The site on shikimate kinase from Clostridia posed a problem of mixed chemistry: acidic and basic side chains lay among exposed aromatic and aliphatic ones, spread over helices and loops. A binder had to cover the nonpolar patches while supplying partners for the polar groups beside them.

Target sequence: MRILLVGVSCVGKSTIGKLLAEKLGYKFFDFDFEVEKRMGEHISSIKNRTLSEHGYREEVKHILRDILSEHKDDIVIAMPPSGLFHNYYAIIKKHPDVLTIALKDKAKNIVERLTFYDDESKPIYNVVNEDNKHLYYEDVKKDIEYFGRTYNKAKMQFNLNGMNANDSADALIQVIKQYIEKHDLMKSTNDD

Starting design, a 64-residue minibinder: MDDEELDELDLSGYSDEELAIFKRIIKEDKPHDDGSTVGFYALAYRRFKRIIRNLNGKPTIYLR

Backbone model:
């Protein structure tokens, strides 16, 4: 099976996706890391020279196409929050076997997980503090609204409800198994 | 709603050349397929601030 995770920044896509892949015995791809690896540039540099977010997605979307061409089974891909925007979704639609999962959580839980990255994609700590947390909470709410408009395109919705990454991955495995069983049963009864 | 979100942005302290970059970002970026711009200007402004910091030789930070 090929699994593709979307969700707002810091919902846990990469952490949960890595654990999910490990528990399934699948290969894990972080899309942003694959972009940096395959293009030989840091994400920050690519974004700075492409000006707009749309321009960025147009420049890097071929990397998603290449991953899906190279790996026909047993992968988990963690996509950016825009992972179902048209640039990527036009590619994903050509692979109907790909299980797209939108990870969701409340803004209050996401703001506690915010991790920022420098120009070399290394994590920066202690950016959020008591004085500025309310500003980041508002930014998270805007991100949920903006990116969330596309998450109805995903085949599955999954709400973390504040669960940690390991418990989320265990719960996802059960929901994925149920989804497969339901679709295999429907496929057997609609054997055309 | 679009005008209200845009009016909430602090564009003071930027040169005409810098503000032209912001206008270009907004022009080149694509809103949602349904035409909604909710959150669009806030994300465009966030990207604009990063680009200006980078052009000034200052380190930037981002979310993944």
């Amino acid at each position: 099976m090929r699994i593709l995770l979307v969700g707002v920044s810091c919902v846990g896509k990469s952490t949960i996706g890595k654990l999910l892949a490990e528990k399934l015995g699948y290969k894990f791809f972080d899309f942003d890391f694959e972009v940096e690896k395959r293009m030989g540039e840091h994400i920050s540099s690519i974004k700075n020279r492409t000006l707009s977010e749309h321009g960025y997605r147009e420049e890097v979307k071929h990397i998603l196409r290449d991953i899906l061409s190279e790996h026909k089974d047993d992968i988990v891909i963690a996509m950016p929050p825009s992972g179902l925007f048209h640039n990527y979704y036009a590619i994903i639609k050509k692979h109907p076997d790909v299980l797209t999962i939108a990870l969701k959580d409340k803004a209050k839980n996401i703001v506690e997980r915010l991790t920022f990255y420098d120009d070399e994609s290394k994590p920066i700590y202690n950016v959020v503090n008591e004085d500025n947390k309310h500003l980041y909470y508002e930014d998270v709410k805007k991100d949920i609204e903006y990116f969330g408009r596309t998450y109805n395109k995903a085949k599955m919705q999954f709400n973390l409800n504040g669960m940690n990454a390991n418990d989320s991955a265990d719960a996802l495995i059960q929901v994925i198994k149920q989804y497969i069983e339901k679709h295999d049963l429907m496929k057997s009864t609609n054997d055309d | 709603m679009d005008d209200e979100e845009l009016d909430e942005l602090d564009l003071s302290g930027y040169s005409d050349e810098e503000l032209a970059i912001f206008k270009r970002i907004i022009k080149e970026d694509k809103p949602h397929d349904d035409g909604s711009t909710v959150g669009f200007y806030a994300l465009a402004y966030r990207r604009f601030k990063r680009i200006i910091r980078n052009l000034n030789g200052k380190p930037t930070i981002y979310l993944r």

All structures and binding effects described here were computed rather than measured. Every edit was made in the binder, and each variant was compared with the working design, the best obtained up to that point.

Asn54His altered a helix 3 residue that hydrogen bonded to and lay against target Asn48. The edit was predicted to render the binder more potent, and it was carried forward. Histidine kept both interactions, while binder Arg50 and Tyr62 gained packing against target Ser44 and Ser121, respectively. The ring may have offered a broader surface while preserving the hydrogen bond, although the local contacts did not establish a cause.

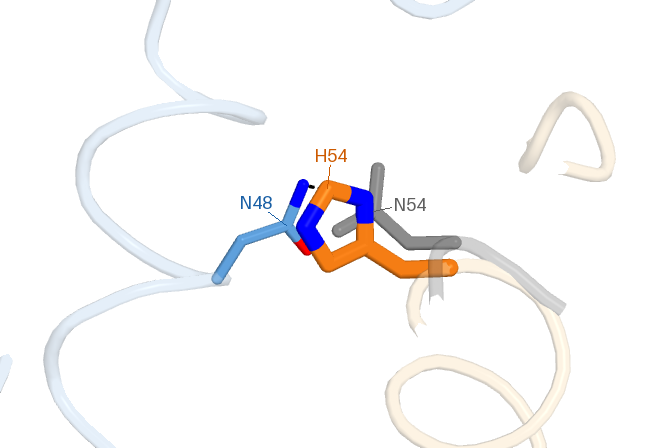
Asn54His is shown beside target Asn48, with the old side chain gray, the new one orange and the target blue. Throughout, dashed lines are the polar contacts of just the one model drawn; the description keeps to bonds found in a majority of the models.

Arg64Trp replaced the C-terminal residue, which formed salt bridges with target Asp30 and Asp32 and rested on target Phe33 and Tyr117. The resulting binder was expected to grip less firmly and was set aside. Tryptophan retained the aromatic contacts and a backbone hydrogen bond to target Ser9, and it donated a hydrogen bond to Asp30, but the salt bridges disappeared. A neutral ring probably compensated the acidic pair less well than a cation.

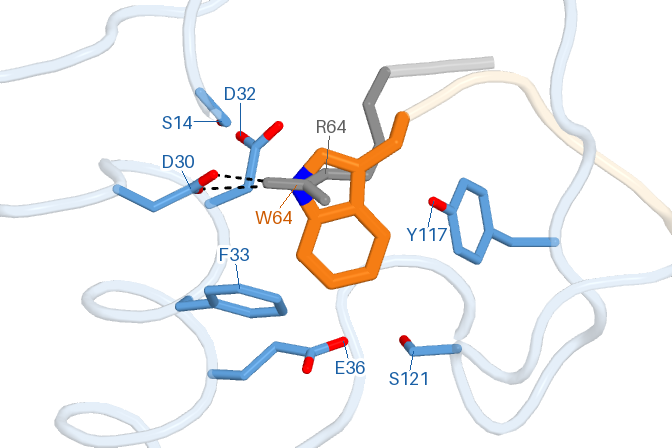
Arg64Trp is shown with target Asp30, Asp32, Phe33 and Tyr117.

Ile61Val shortened a residue in the C-terminal loop that touched target Phe116 and Ile124. The variant's modelled binding roughly paralleled that of the working design, and isoleucine was retained. Valine reached only Ile124, suggesting that the Phe116 contact from this position contributed little.

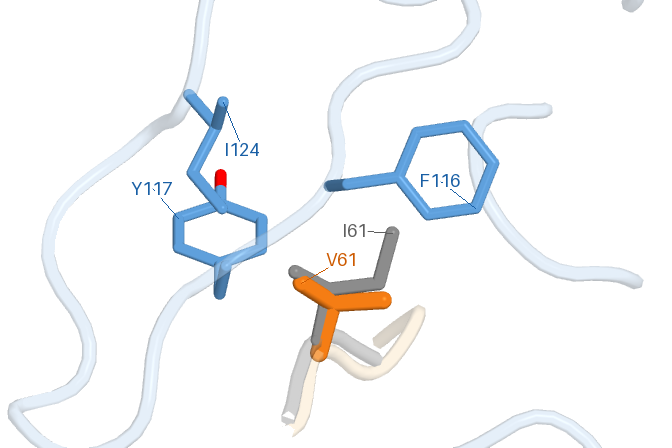
Ile61Val is shown with target Phe116, Tyr117 and Ile124.

Lys30Arg changed a helix 2 residue that lay against target His54. Benchmarked against the working design, the variant ranked higher for predicted binding and took its place. Arginine itself made no persistent contact with the target. Nearby, binder Glu28 gained a hydrogen bond to target Ser52, and binder His32 moved from target Tyr146 to target His54. Any benefit was therefore probably indirect, arising from how the end of the helix and the following loop settled.

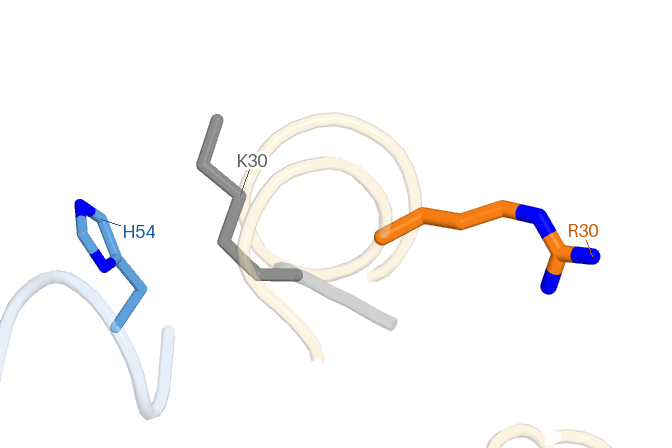
Lys30Arg is shown with target His54.

Asp3Glu, Asp29Glu and Asp33Phe were introduced together. Binder Asp3, in helix 1, had no stable target contact; Asp29, in helix 2, touched target Ser52 and Glu53 and hydrogen bonded to the backbone of target Glu53 and His54; and Asp33, in the central loop, hydrogen bonded to target Tyr146. The combination was computed to be favorable for binding, and all three edits were adopted. Glu29 kept the His54 backbone bond and formed a salt bridge with target Arg57, whereas Glu3 remained out of contact and Phe33 only grazed Tyr146. Binder Glu5 also paired with target Lys142. The longer reach of Glu29 may have helped, but aspartate had reached Arg57 in the starting design, and no single edit could be credited.

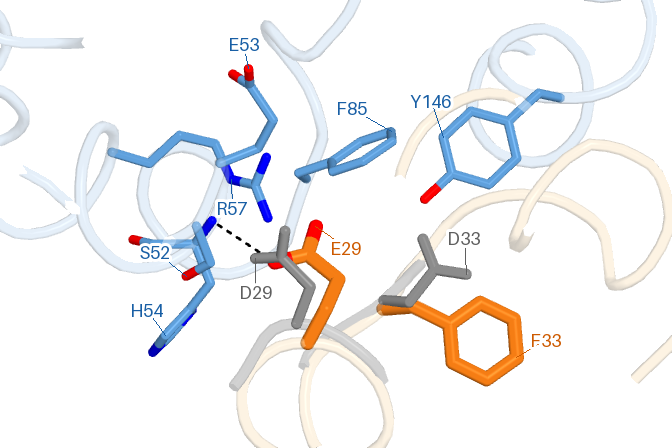
Asp29Glu and Asp33Phe are shown with target Ser52, Glu53, His54, Arg57, Phe85 and Tyr146.

Glu29Asp, Val38Ala and Thr60Glu altered, respectively, the partner of target Arg57, a central loop residue resting on target Glu145, and a C-terminal loop residue hydrogen bonded to target Asp119. With these edits, the modelled complex seemed far more loosely bound, and none was kept. Asp29 lacked the salt bridge, Ala38 still touched Glu145, and Glu60 lost the hydrogen bonds to Asp119. Placing a carboxylate near target Asp118 and Asp119 was plausibly costly, although its effect could not be separated from the others.

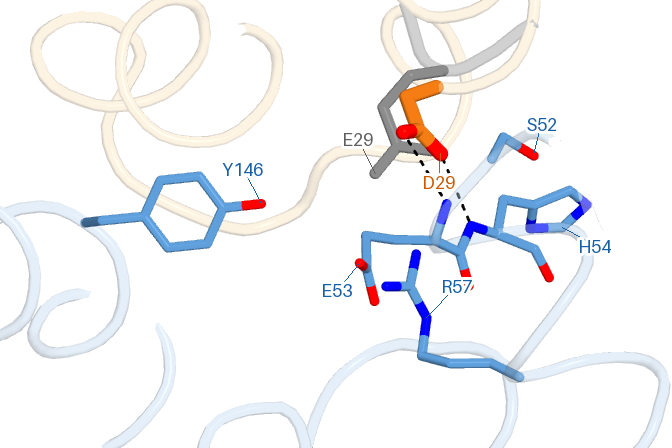
Glu29Asp is shown with target Ser52, Glu53, His54 and Arg57.

Ile61Phe placed an aromatic ring at the position that contacted target Phe116 and Ile124. It was predicted to leave the binder about as potent as before and was not adopted. Phenylalanine touched Phe116 but not Ile124, the reverse of valine, suggesting that neither contact was individually essential.

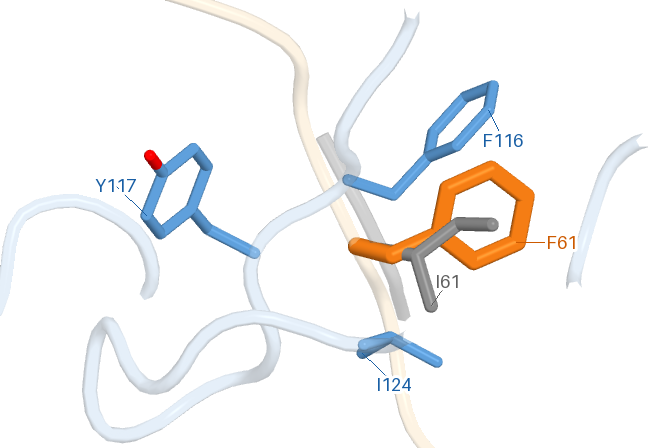
Ile61Phe is shown with target Phe116, Tyr117 and Ile124.

Pro59Val replaced a C-terminal loop residue that only brushed target Asp119. It yielded a binder with a weaker computed grip, and proline was retained. Valine was equally peripheral, but binder Arg50 lost contact with target Lys47, and binder Tyr62 no longer packed against target Ser121. Because proline restricts the backbone, it may have helped hold the terminal segment in position.

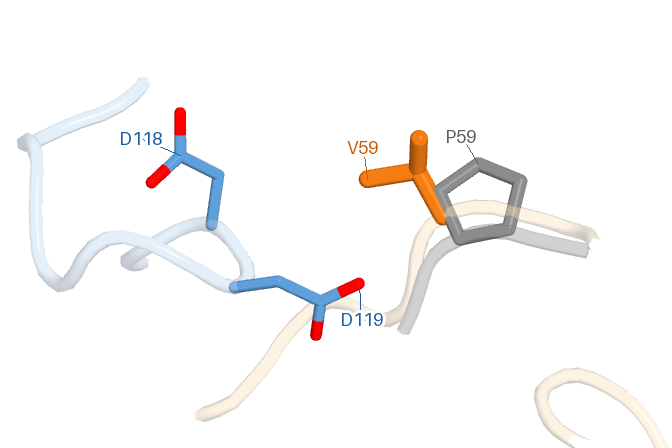
Pro59Val is shown with target Asp118 and Asp119.

Ser36Asp changed a central loop residue that hydrogen bonded to the backbone of target Glu145 and, through its own backbone, to that of target Tyr146. In predicted binding, the variant underperformed the working design and was discarded. Aspartate preserved the Tyr146 bond but lost the one to Glu145 and brought a negative charge close to that glutamate. Loss of the hydroxyl donor and charge repulsion probably both contributed.

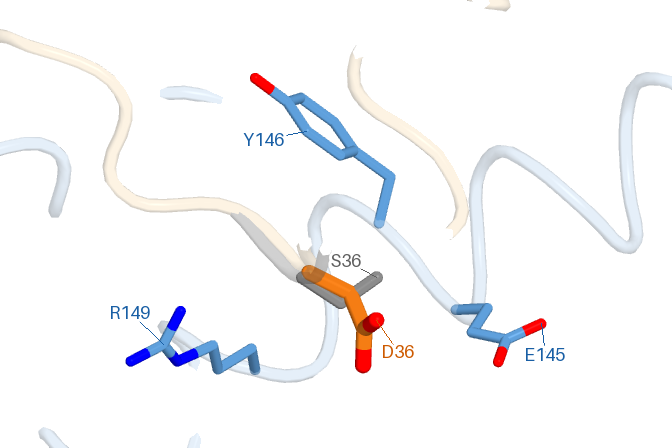
Ser36Asp is shown with target Glu145, Tyr146 and Arg149.

Ile61Val was then tested in the updated working design, where isoleucine still contacted target Phe116 and Ile124. The variant ranked about equally for computed binding and was not carried forward. Valine again touched only Ile124, and binder Leu63 lost contact with target Leu114, indicating some tolerance in the packing of this region.

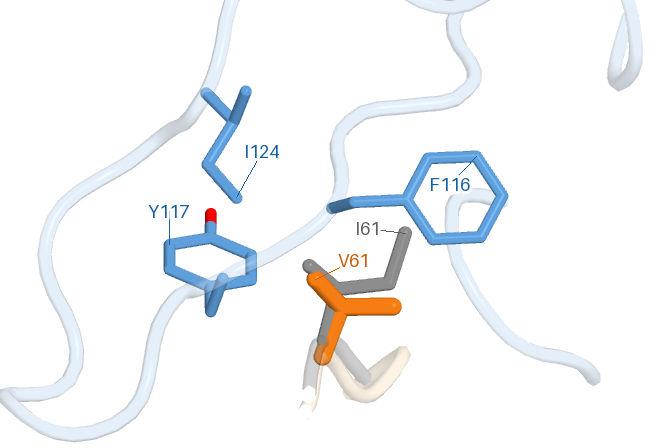
Ile61Val is shown again with target Phe116, Tyr117 and Ile124.

Asp34Asn removed the charge from a central loop residue that lay against target Phe85 and hydrogen bonded to both the backbone and side chain of target His86. The edit was predicted to be unfavorable for binding, so aspartate remained. Asparagine stayed on Phe85 but left His86 for target Tyr146, Arg149 and Thr150. Binder His32 and Ser36 also lost their backbone hydrogen bonds to target His86 and Tyr146, respectively. The carboxylate, a stronger acceptor than the amide, appeared to have anchored the loop in a way that the new contacts could not replace.

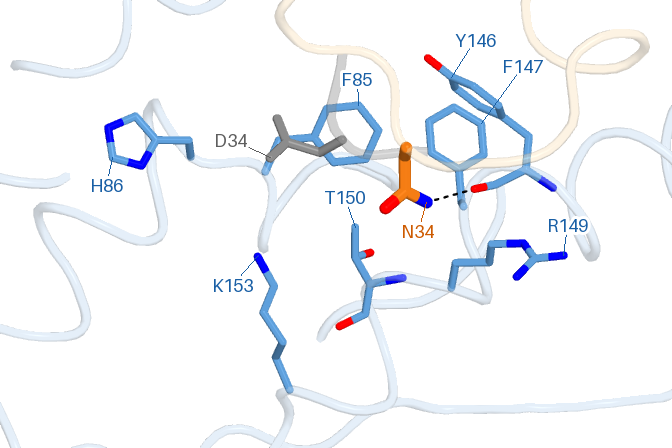
Asp34Asn is shown with target Phe85, His86, Tyr146, Arg149 and Thr150.

Ala20Glu, Ile51Leu and Ile61Phe were combined. Binder Ala20, in helix 2, had no lasting target contact, Ile51, in helix 3, rested on target Leu51, and Ile61 bridged target Phe116 and Ile124. The modelled complex seemed about as tightly bound, and the working design was unchanged. Glu20 stayed clear of the target, the new leucine only skimmed target Asn48 and Leu51, and Phe61 reached both of its predecessor's partners. These positions seemed permissive, although opposing effects could have cancelled.

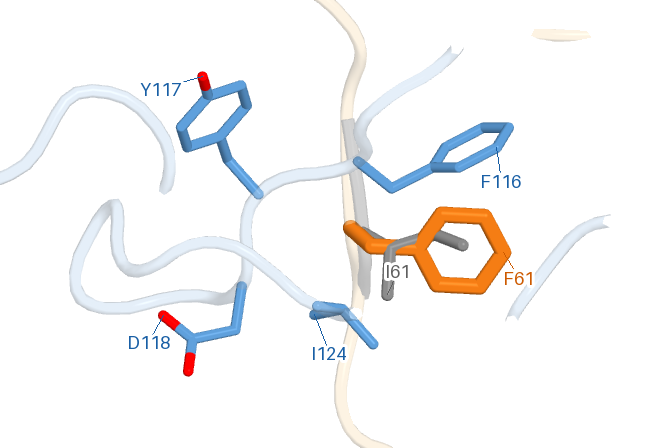
Ile61Phe is shown with target Phe116, Tyr117, Asp118 and Ile124.

Glu28Tyr, Gly35Ile and Leu43Val formed the next variant. Binder Glu28 touched target Leu51 and hydrogen bonded to target Ser52; Gly35, in the central loop, lay at the edge of target Phe85, Tyr146 and Arg149; and Leu43, in helix 3, covered target Tyr146 and Phe147. Together the edits rendered the binder much less potent in the prediction, and they were dropped. Tyr28 kept only Leu51, Ile35 made no consistent contact, and Val43 no longer reached Phe147. The backbone hydrogen bond from binder His32 to target His86 was also lost. A missing hydrogen bond, reduced aromatic coverage and a loop strained by replacing glycine were all plausible causes, and none was isolated.

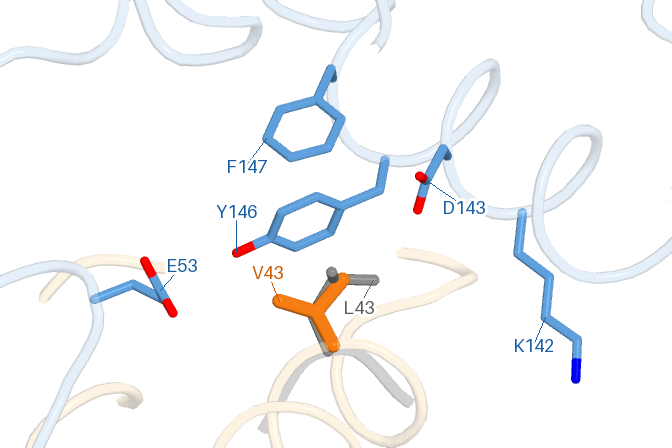
Leu43Val is shown with target Lys142, Asp143, Tyr146 and Phe147.

Phe40Leu altered a helix 3 residue in marginal contact with target Tyr146. The resulting binder was expected to hold the target less firmly and was not retained. Leucine had no regular target contact, binder His32 and Asp34 each lost a hydrogen bond to target His86, and binder Glu5 lost its salt bridge to target Lys142. The phenyl ring may thus have supported the binder's own fold and the placement of the central loop.

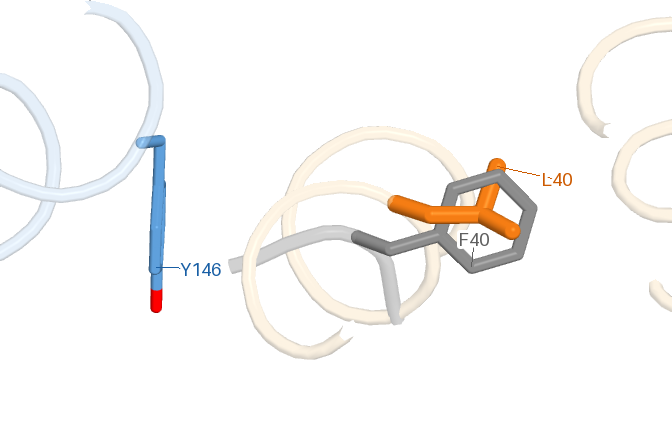
Phe40Leu is shown with target Tyr146.

Glu29Leu replaced the carboxylate that engaged target Arg57 and the backbone of target His54. The variant's computed binding fell below that of the working design, and glutamate was kept. Leucine still touched target Ser52 and His54 but could form neither polar interaction. This single edit supported the inference that the position needed an acidic hydrogen bond acceptor more than bulk.

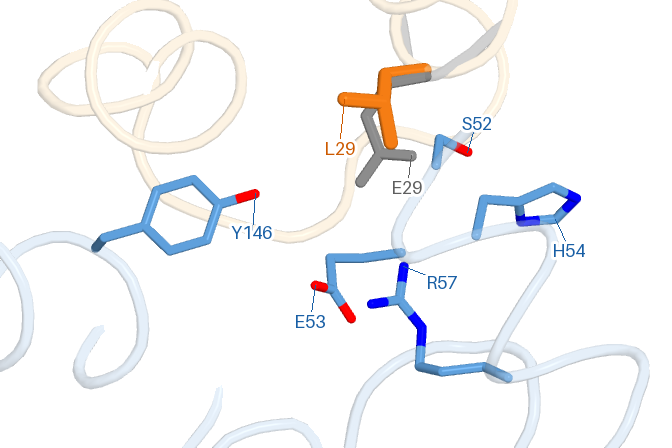
Glu29Leu is shown with target Ser52, Glu53, His54 and Arg57.

Glu28Gln neutralized the helix 2 residue that lay against target Leu51 and hydrogen bonded to target Ser52. The variant ranked about level with the working design for predicted binding and did not replace it. Glutamine reproduced these contacts, suggesting that the charge was dispensable when shape and hydrogen bonding were preserved.

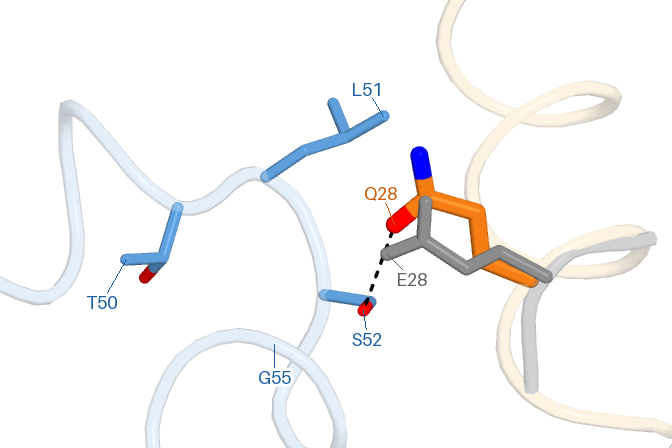
Glu28Gln is shown with target Thr50, Leu51, Ser52 and Gly55.

Val38His changed the central loop residue resting on target Glu145. The edit was computed to be essentially neutral for binding, and valine was retained. Histidine rested on the same glutamate without forming a salt bridge or hydrogen bond, consistent with an undemanding position.

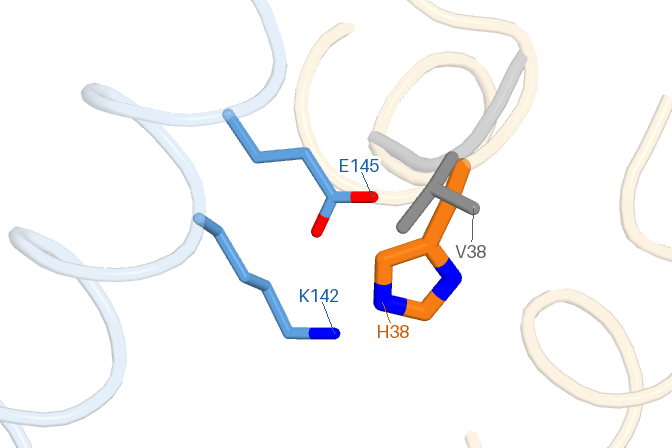
Val38His is shown with target Lys142 and Glu145.

The best design overall carried Asp3Glu, Asp29Glu, Lys30Arg, Asp33Phe and Asn54His. It ranked far above the starting design for predicted binding, and its interface was modelled with confidence.

Final design: MDEEELDELDLSGYSDEELAIFKRIIKEERPHFDGSTVGFYALAYRRFKRIIRHLNGKPTIYLR

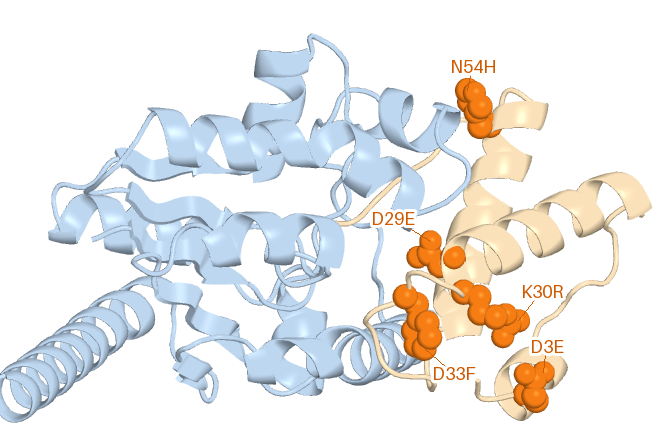
The final complex is shown with the target pale blue, the binder pale orange and the side chains that differ from the start as orange spheres.

Taken together, the predictions favored a binder that matched the target's polar groups closely. They supported a cation at binder position 64 for target Asp30 and Asp32, glutamate at 29 for target Arg57 and the His54 backbone, aspartate at 34 for target His86, and a small neutral donor at 36 beside target Glu145. Histidine was preferred at binder position 54, facing target Asn48, and Arg30, Phe40 and Pro59 were favored despite little direct contact. The modelled interface also rested on binder residues never varied alone: Arg46 and Arg47 against target carboxylates, Leu43 on target Tyr146 and Phe147, Thr60 at target Asp119, and Tyr62 and Leu63 along target Tyr117 and Phe116. Binder position 61 accepted nonpolar side chains of several sizes, 28 accepted an acid or its amide, and 38 accepted valine or histidine. The predictions disfavored exchanging charged anchors for neutral groups, placing carboxylates beside the target's acidic residues, and disturbing the residues that appeared to shape the binder's loops.